# Fitting an antibody to a thioredoxin domain-containing protein

The binder covers a polar helix, the loop that follows it, and a neighboring patch bearing a tryptophan and a tyrosine. This surface belongs to a thioredoxin domain-containing protein from Bacilli. All structures and binding effects described here are computed, and none has been measured.

Target sequence: MKSIVVYGAKWCSYCKKLENWLVDNEHNYEFKDIDNEVNNQELNTYDAHGIPFIIIKDNDTKHTIEGFNPEQIKNVINS

Starting antibody Fv: VH: EVQLQQSGPELVKPGASVKMSCKASGYTFTSYDIHWVKQKPGQGLEWIGYINPSTGITKYNEKFKGKATLTSDKSSSTAYMELSSLTSEDSAVYYCARGWYLDYWGQGTLVTVSA VL: DIVMTQSPATLSVTPGDRVSLSCRASQSIDENLHWYRQKSHESPRLLIKYVDYLESGIPSRFSGSGSGSDFTLSINSVEPEDVGVYYCQNLEGGIATFGSGTKLEIK

Backbone model:
């Protein structure tokens, strides 16, 4: 089973659109608010520069997606 | 509480190099990129590049490749910018700012290149 | 390469006026648009992030709007302290691009 983590902010419109898309498509996810410094530090280890930033883990494989890109998320989940 | 304290003004000759610093405090240094921005007197803001203190990754505006070199030191929470082969076009105030959306800025370092 | 175009270059207003500052990107930048104000002899200050979210401590008379490639900063009732140069900025993939600035002056 794949796990999904979304880094974003409550004030971010595209983050809200992504959360709605995940809910509409019945995907569970964890939301991490970038206004929390610890979450920002985690993002900086990936050299991330945009939100929403998504991490999808499948066993030992990790995929990262930057930005609102439902098609890319679907491709990772269905792979 | 978050502060970016920049090094003092520099008066330098054409052809020389200068290295300036940006010391961060009040937050975890590796949590944010440090961006550098140039502003010539009476002119707008021009982005130079960033350094990610966590990974060491840098990215530069093409205009500043070969001119600017960005480094950082985690142990002192300090970012550095070195400018090489100085000309009068390099005379400006140089700011450091904390990423993402540049919410905190240093006070600026004035560089004056004078023959 | 993204070009950020601001207009007008200079805006002279009377205290209490409602003003709008325009910022246009050469291509869609989604909501990756931020606004800064620089007062004379000071560092720039973040006012608005991601188009319309006011930074903490910024007065509610400031607002942002727009999407895609056309963005506006509005001040409902200009105050003398609002004098300065306003810059829009795209920050995407770690690359920052500033507009040329709009200078706001009080008559």

The prefixes H: and L: mark the binder's heavy and light chains, and unprefixed residues belong to the target. Numbering runs sequentially along each chain. Each mutant is made from the current lead and compared with it, beginning with the starting design.

## Around Asp47, His49 and the aromatic patch

What happens when H:Y50S and H:N52S put serines into CDR-H2? H:Tyr50 hydrogen-bonds to Asp47 and His49, and H:Asn52 to Asn44 and Asp47. The result is a large predicted loss. No reliable binding arrangement emerges, possibly because serine is too short to maintain this polar network.

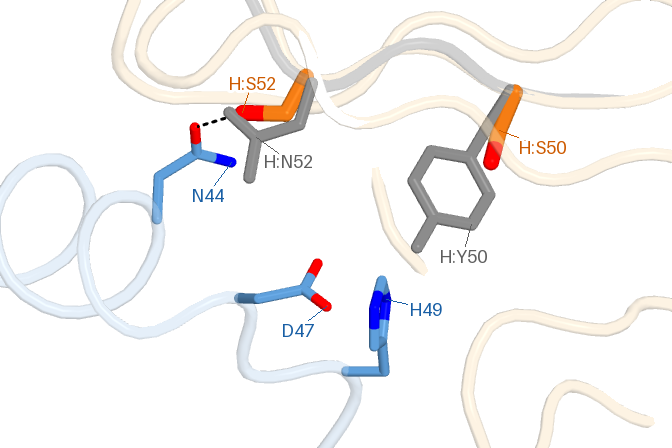
H:N52S and H:Y50S, with old side chains in gray, new ones in orange, and target Asn44, Asp47 and His49 in blue. Each close-up shows one of several predicted models, with close polar atoms joined by dashes; the text counts only contacts that most of the models share.

How does H:T55N fare alongside L:G94D? H:Thr55 rests against Thr45, while L:Gly94 in CDR-L3 grazes His49. Computed binding goes down sharply. The modelled complex is too uncertain to show new contacts or reveal which mutation is responsible.

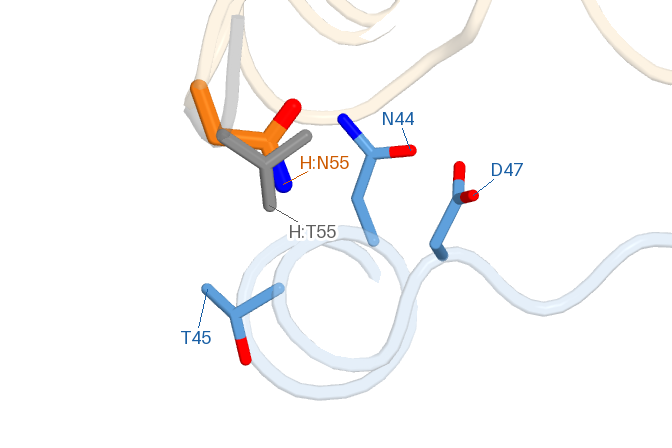
H:T55N beside target Asn44, Thr45 and Asp47.

What follows from pairing H:N52P with L:Y50Q? H:Asn52 links Asn44 and Asp47, and L:Tyr50 in CDR-L2 lies against Trp11 and Ile51. The pair is predicted to diminish binding greatly, leaving no dependable pose. Proline cannot donate hydrogen bonds and glutamine lacks an aromatic face, so either could contribute.

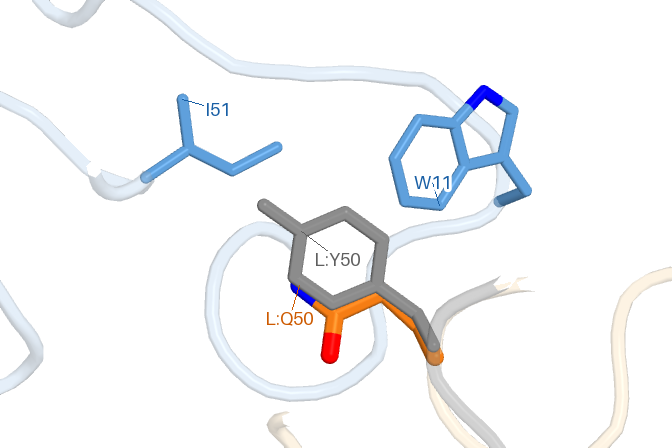
L:Y50Q with target Trp11 and Ile51.

What if two aspartates change through H:D33E and L:D30F? H:Asp33 hydrogen-bonds to His49 near the similarly charged Asp47, and L:Asp30 contacts Tyr14. Computed binding holds about level, so the current lead stays. H:Glu33 keeps both the bond and the potential repulsion. L:Phe30 finds no lasting partner, while the H:Ser31 backbone gains a bond to Asn40.

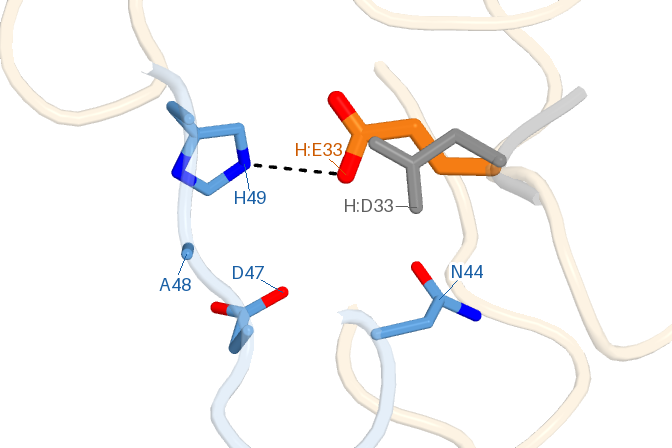
H:D33E among target Asn44, Asp47, Ala48 and His49.

How do H:N52Q and H:W100H affect the center of the interface? H:Asn52 bonds to Asn44 and Asp47, while H:Trp100 in CDR-H3 nestles against Leu43 and the loop from Ala48 to Ile51. A large predicted loss follows, and the binder cannot be placed with confidence. Glutamine may overreach the polar site, and histidine may cover too little of the loop.

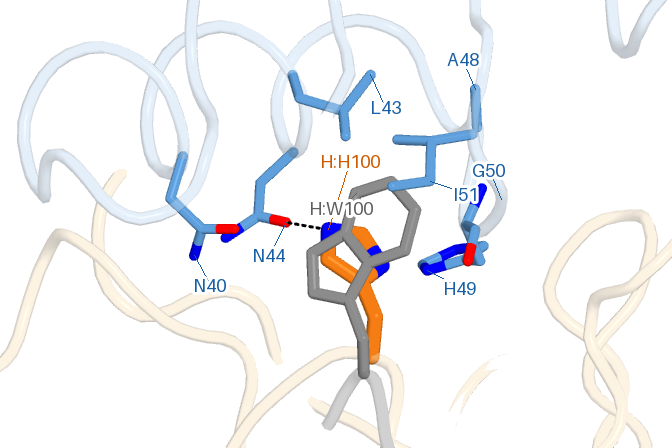
H:W100H with target Leu43, Ala48, His49, Gly50 and Ile51.

## The Asn44 helix and the light-chain rim

What comes of H:S54L with L:D30G? H:Ser54 sits against Asn44, and L:Asp30 against Tyr14. This mutant is predicted to boost binding and becomes the current lead. H:Leu54 reaches both Asn44 and Thr45, while L:Gly30 only skims Tyr14. Nearby, H:Ser31 gains hydrogen bonds to Glu37 and Asn44, H:Asn52 trades its bond to the Asn44 side chain for packing, and H:Thr55 loosens from Thr45. Leucine plausibly covers the helix better, though the glycine may also matter.

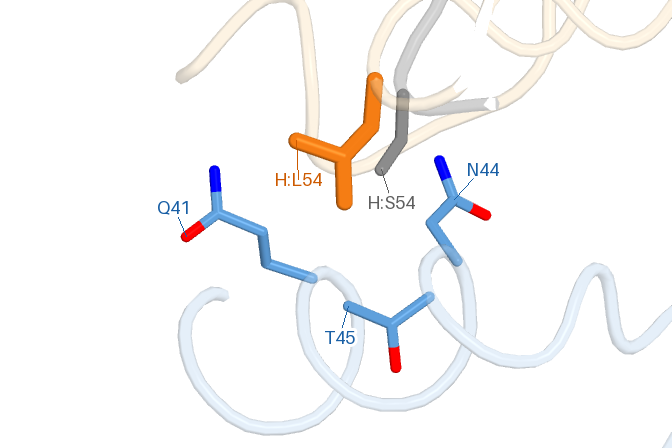
H:S54L beside target Gln41, Asn44 and Thr45.

Where do H:S31A and H:I57K take the design? H:Ser31 bonds to Glu37 and Asn44 and touches Asn40 and Gln41, while H:Ile57 leans on Asp47. Computed binding goes down. The binder shifts, with H:Lys57 forming a salt bridge to Asp47 and H:Ala31 now meeting Trp11 and Ile51. The new charge pair apparently fails to offset the rearrangement.

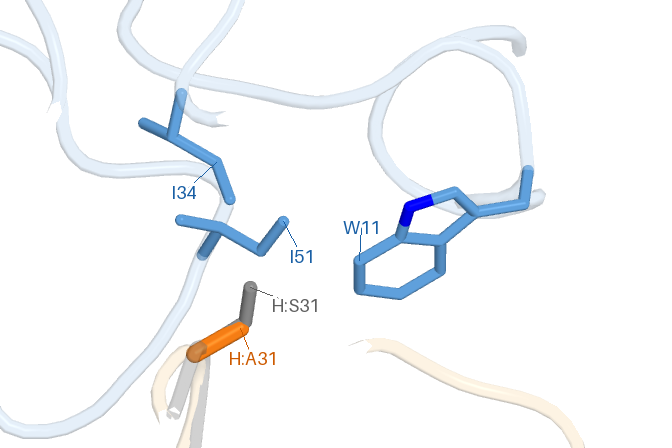
H:S31A with target Trp11, Ile34 and Ile51, the old binder laid onto the new pose.

What happens when L:G30S and L:G94D give two glycines side chains? L:Gly30 lightly brushes Tyr14, as L:Gly94 does His49. The answer is a predicted loss. L:Ser30 makes no stable contact, but L:Asp94 presses against His49, L:Asn32 bonds to the His49 backbone, and H:Asn52 regains its bond to Asn44. These added contacts do not explain the loss.

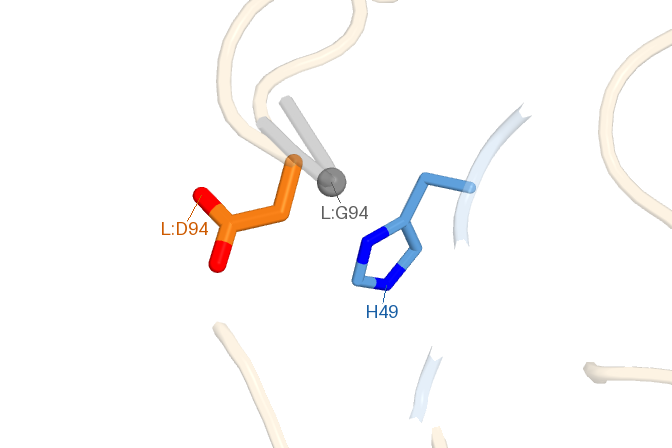
L:G94D next to target His49.

How does the interface respond to H:T55I and L:Y53H? H:Thr55 now only grazes Asn44 and Thr45, and L:Tyr53 lies on Trp11. Computed binding goes up, and both mutations are carried forward. H:Ile55 makes light contact with Asn44, Thr45 and Asp47, L:His53 stays on Trp11, and H:Leu54 extends to Gln41. CDR-H2 may settle better on the helix, but neither mutation can be credited alone.

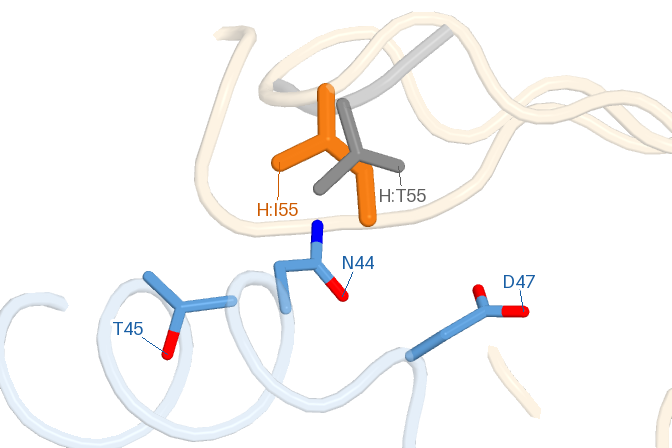
H:T55I near target Asn44, Thr45 and Asp47.

What does H:S31A do in the company of H:G99Y? H:Ser31 contacts Glu37, Asn40, Gln41 and Asn44, whereas H:Gly99 has no consistent target partner. A predicted gain makes this mutant the current lead. H:Tyr99 rests against Asn40 and hydrogen-bonds to it, and H:Ala31 keeps the serine's contacts except the bond to Glu37. Packing also appears between H:Tyr50 and Asp47 and between H:Ile55 and Thr45. Tyrosine probably fills unused space. Since alanine is tolerated here, H:I57K becomes the likelier cause of the earlier shift.

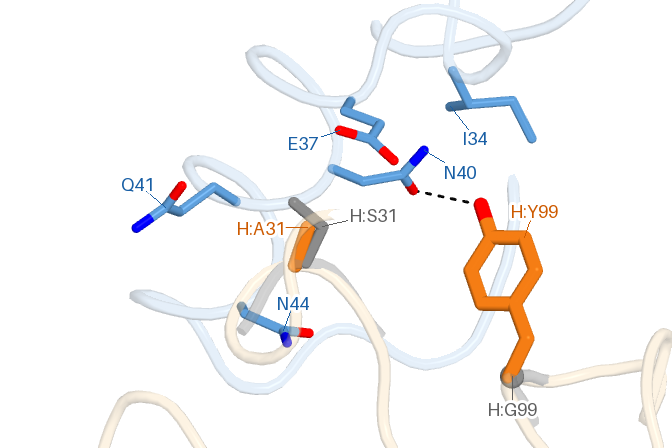
H:S31A and H:G99Y with target Ile34, Glu37, Asn40, Gln41 and Asn44.

## The target loop between CDR-H2 and CDR-L3

What is the effect of shortening side chains with H:I57V and L:L91S? H:Ile57 contacts Asp47, and L:Leu91 contacts His49. Predicted binding is essentially unchanged, and neither mutation is kept. H:Val57 still reaches Asp47, L:Ser91 scarcely meets His49, and H:Ile55 loses its packing on Thr45. The weakened contacts seem to contribute little.

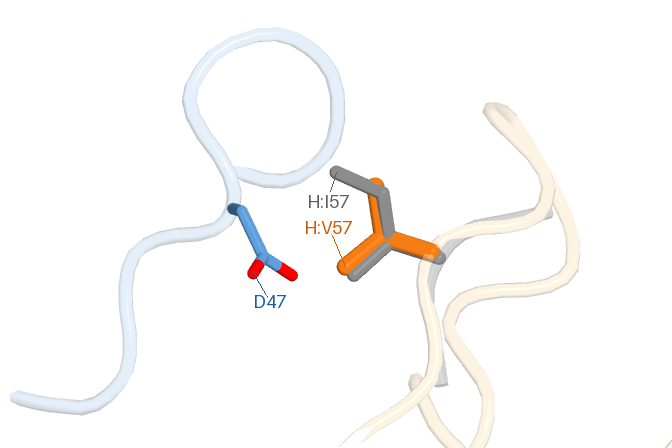
H:I57V beside target Asp47.

How do H:N52T and L:G94F work together? H:Asn52 bonds to Asp47 and the Asn44 backbone, while L:Gly94 sits at the edge of His49. They are predicted to diminish binding severely. H:Thr52 touches Asn44 without those bonds, and L:Phe94 has no steady partner. Among other shifts, H:Asp33 gains a bond to His49 and H:Trp100 loses its bond to the Ala48 backbone. Asparagine's geometry appears hard to replace, although it never changes alone.

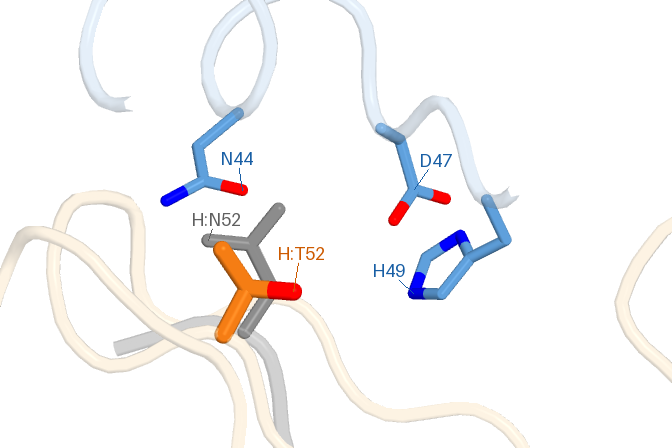
H:N52T with target Asn44, Asp47 and His49.

What about H:I55V combined with L:G94R? H:Ile55 rests on Thr45, and L:Gly94 makes only glancing contact with His49. Computed binding goes down steeply. H:Val55 keeps Thr45, while L:Arg94 forms a salt bridge with Asp47 and bonds to Asn44 and the Ala48 backbone. However, the bonds from H:Tyr50 to His49 and from H:Ala31 to Asn44 disappear. A side chain in place of L:Gly94 may disturb the surrounding fit, however attractive its own contacts look.

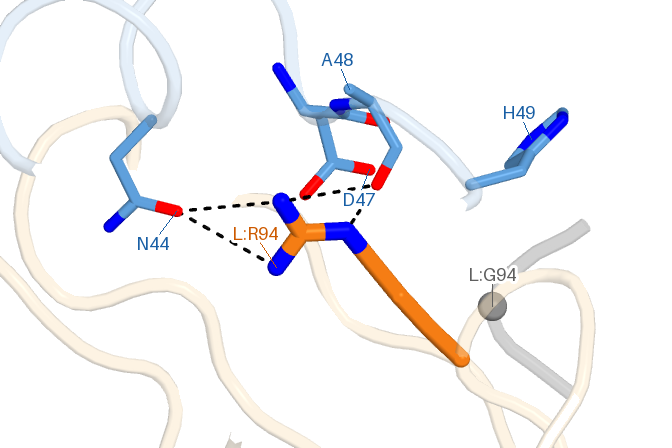
L:G94R among target Asn44, Asp47, Ala48 and His49.

## The CDR-H2 face and the outer contacts

What changes with H:L54E and L:H53W? H:Leu54 spans Gln41, Asn44 and Thr45, and L:His53 touches Trp11. The mutant shows a predicted loss. H:Glu54 stays on the helix and bonds to Gln41, and both L:Trp53 and H:Tyr101 contact Trp11. Yet H:Tyr50 and H:Ile55 lose packing, and L:Glu31 loses its bond to the Tyr14 backbone. Partly burying a charge may be costly, as may accommodating the larger ring.

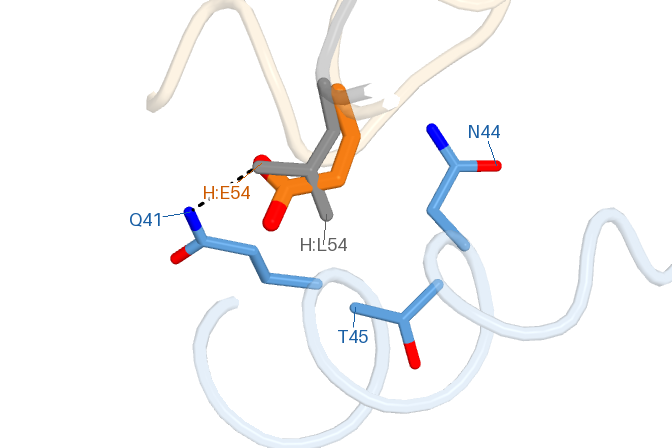
H:L54E beside target Gln41, Asn44 and Thr45.

How much do T28N and Y50H on the heavy chain matter? H:Thr28 bonds to Glu37, and H:Tyr50 both touches and bonds to Asp47 and His49. Computed binding stays about the same, so the current lead stands. H:Asn28 keeps the backbone bond to Glu37 and turns its side chain to Gln41, while H:His50 retains only packing on His49. A ring may be enough there, unless the new Gln41 bond masks a cost.

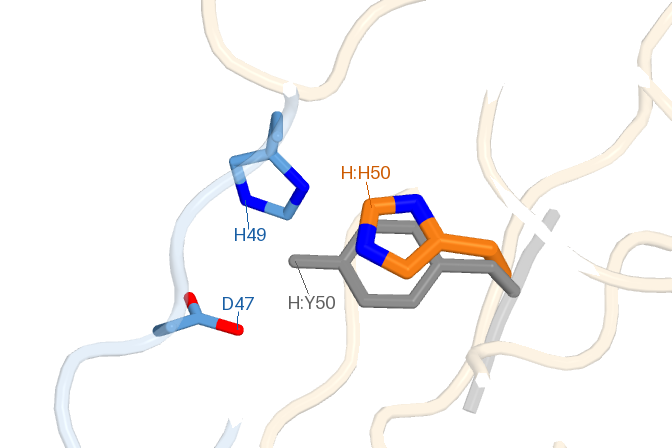
H:Y50H with target Asp47 and His49.

What results from H:L54R with H:I57T? H:Leu54 covers Gln41, Asn44 and Thr45, and H:Ile57 lies against Asp47. The predicted loss is large. The binder adopts another pose, in which H:Arg54 touches Leu43 and bonds to Asn44 while H:Thr57 hardly reaches Asp47. Nonpolar side chains at these positions may help seat CDR-H2.

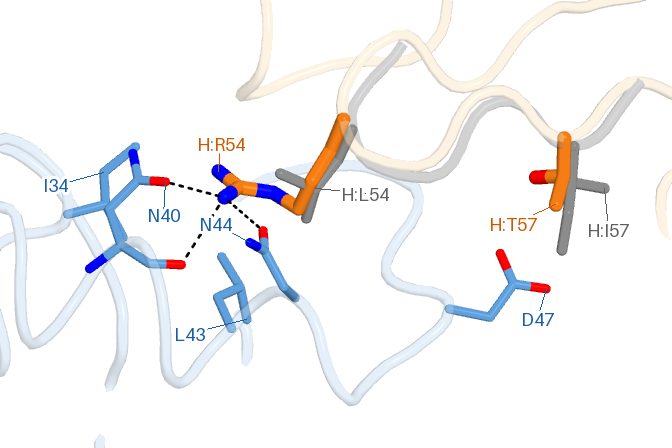
H:L54R and H:I57T with target Ile34, Asn40, Leu43, Asn44 and Asp47, the old binder laid onto the new pose.

## The whole interface

The best design overall carries H:S31A, H:S54L, H:T55I, H:G99Y, L:D30G and L:Y53H. It shows a large predicted gain over the start, with a confidently modelled interface.

Final design: VH: EVQLQQSGPELVKPGASVKMSCKASGYTFTAYDIHWVKQKPGQGLEWIGYINPLIGITKYNEKFKGKATLTSDKSSSTAYMELSSLTSEDSAVYYCARYWYLDYWGQGTLVTVSA VL: DIVMTQSPATLSVTPGDRVSLSCRASQSIGENLHWYRQKSHESPRLLIKYVDHLESGIPSRFSGSGSGSDFTLSINSVEPEDVGVYYCQNLEGGIATFGSGTKLEIK

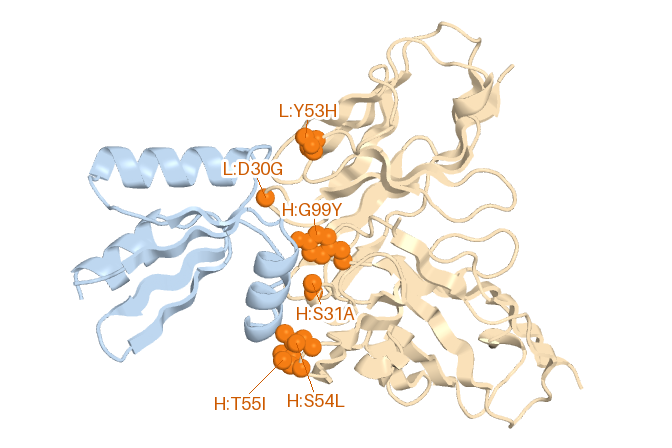
The final complex, with the target in pale blue, the binder in pale orange, and side chains that differ from the start as orange spheres.

At the center, the predictions favor asparagine at H:52 to bridge Asn44 and Asp47, tryptophan at H:100 against the target loop, and a ring at H:50 beside His49. Along the helix, they favor nonpolar side chains at H:54, H:55 and H:57, a small residue at H:31, and tyrosine at H:99 facing Asn40, with H:28 and H:30 supplying hydrogen bonds. Around Trp11, the favored design has tyrosine at L:50 and histidine at L:53. Because the mutations come in pairs, these individual preferences remain inferences.

The predictions argue against replacing H:Asn52 or L:Gly94, shrinking H:Trp100 or L:Tyr50, and placing charges at H:54 or H:57. New salt bridges to Asp47 accompany predicted losses, whereas closer, uncharged coverage of the helix accompanies predicted gains.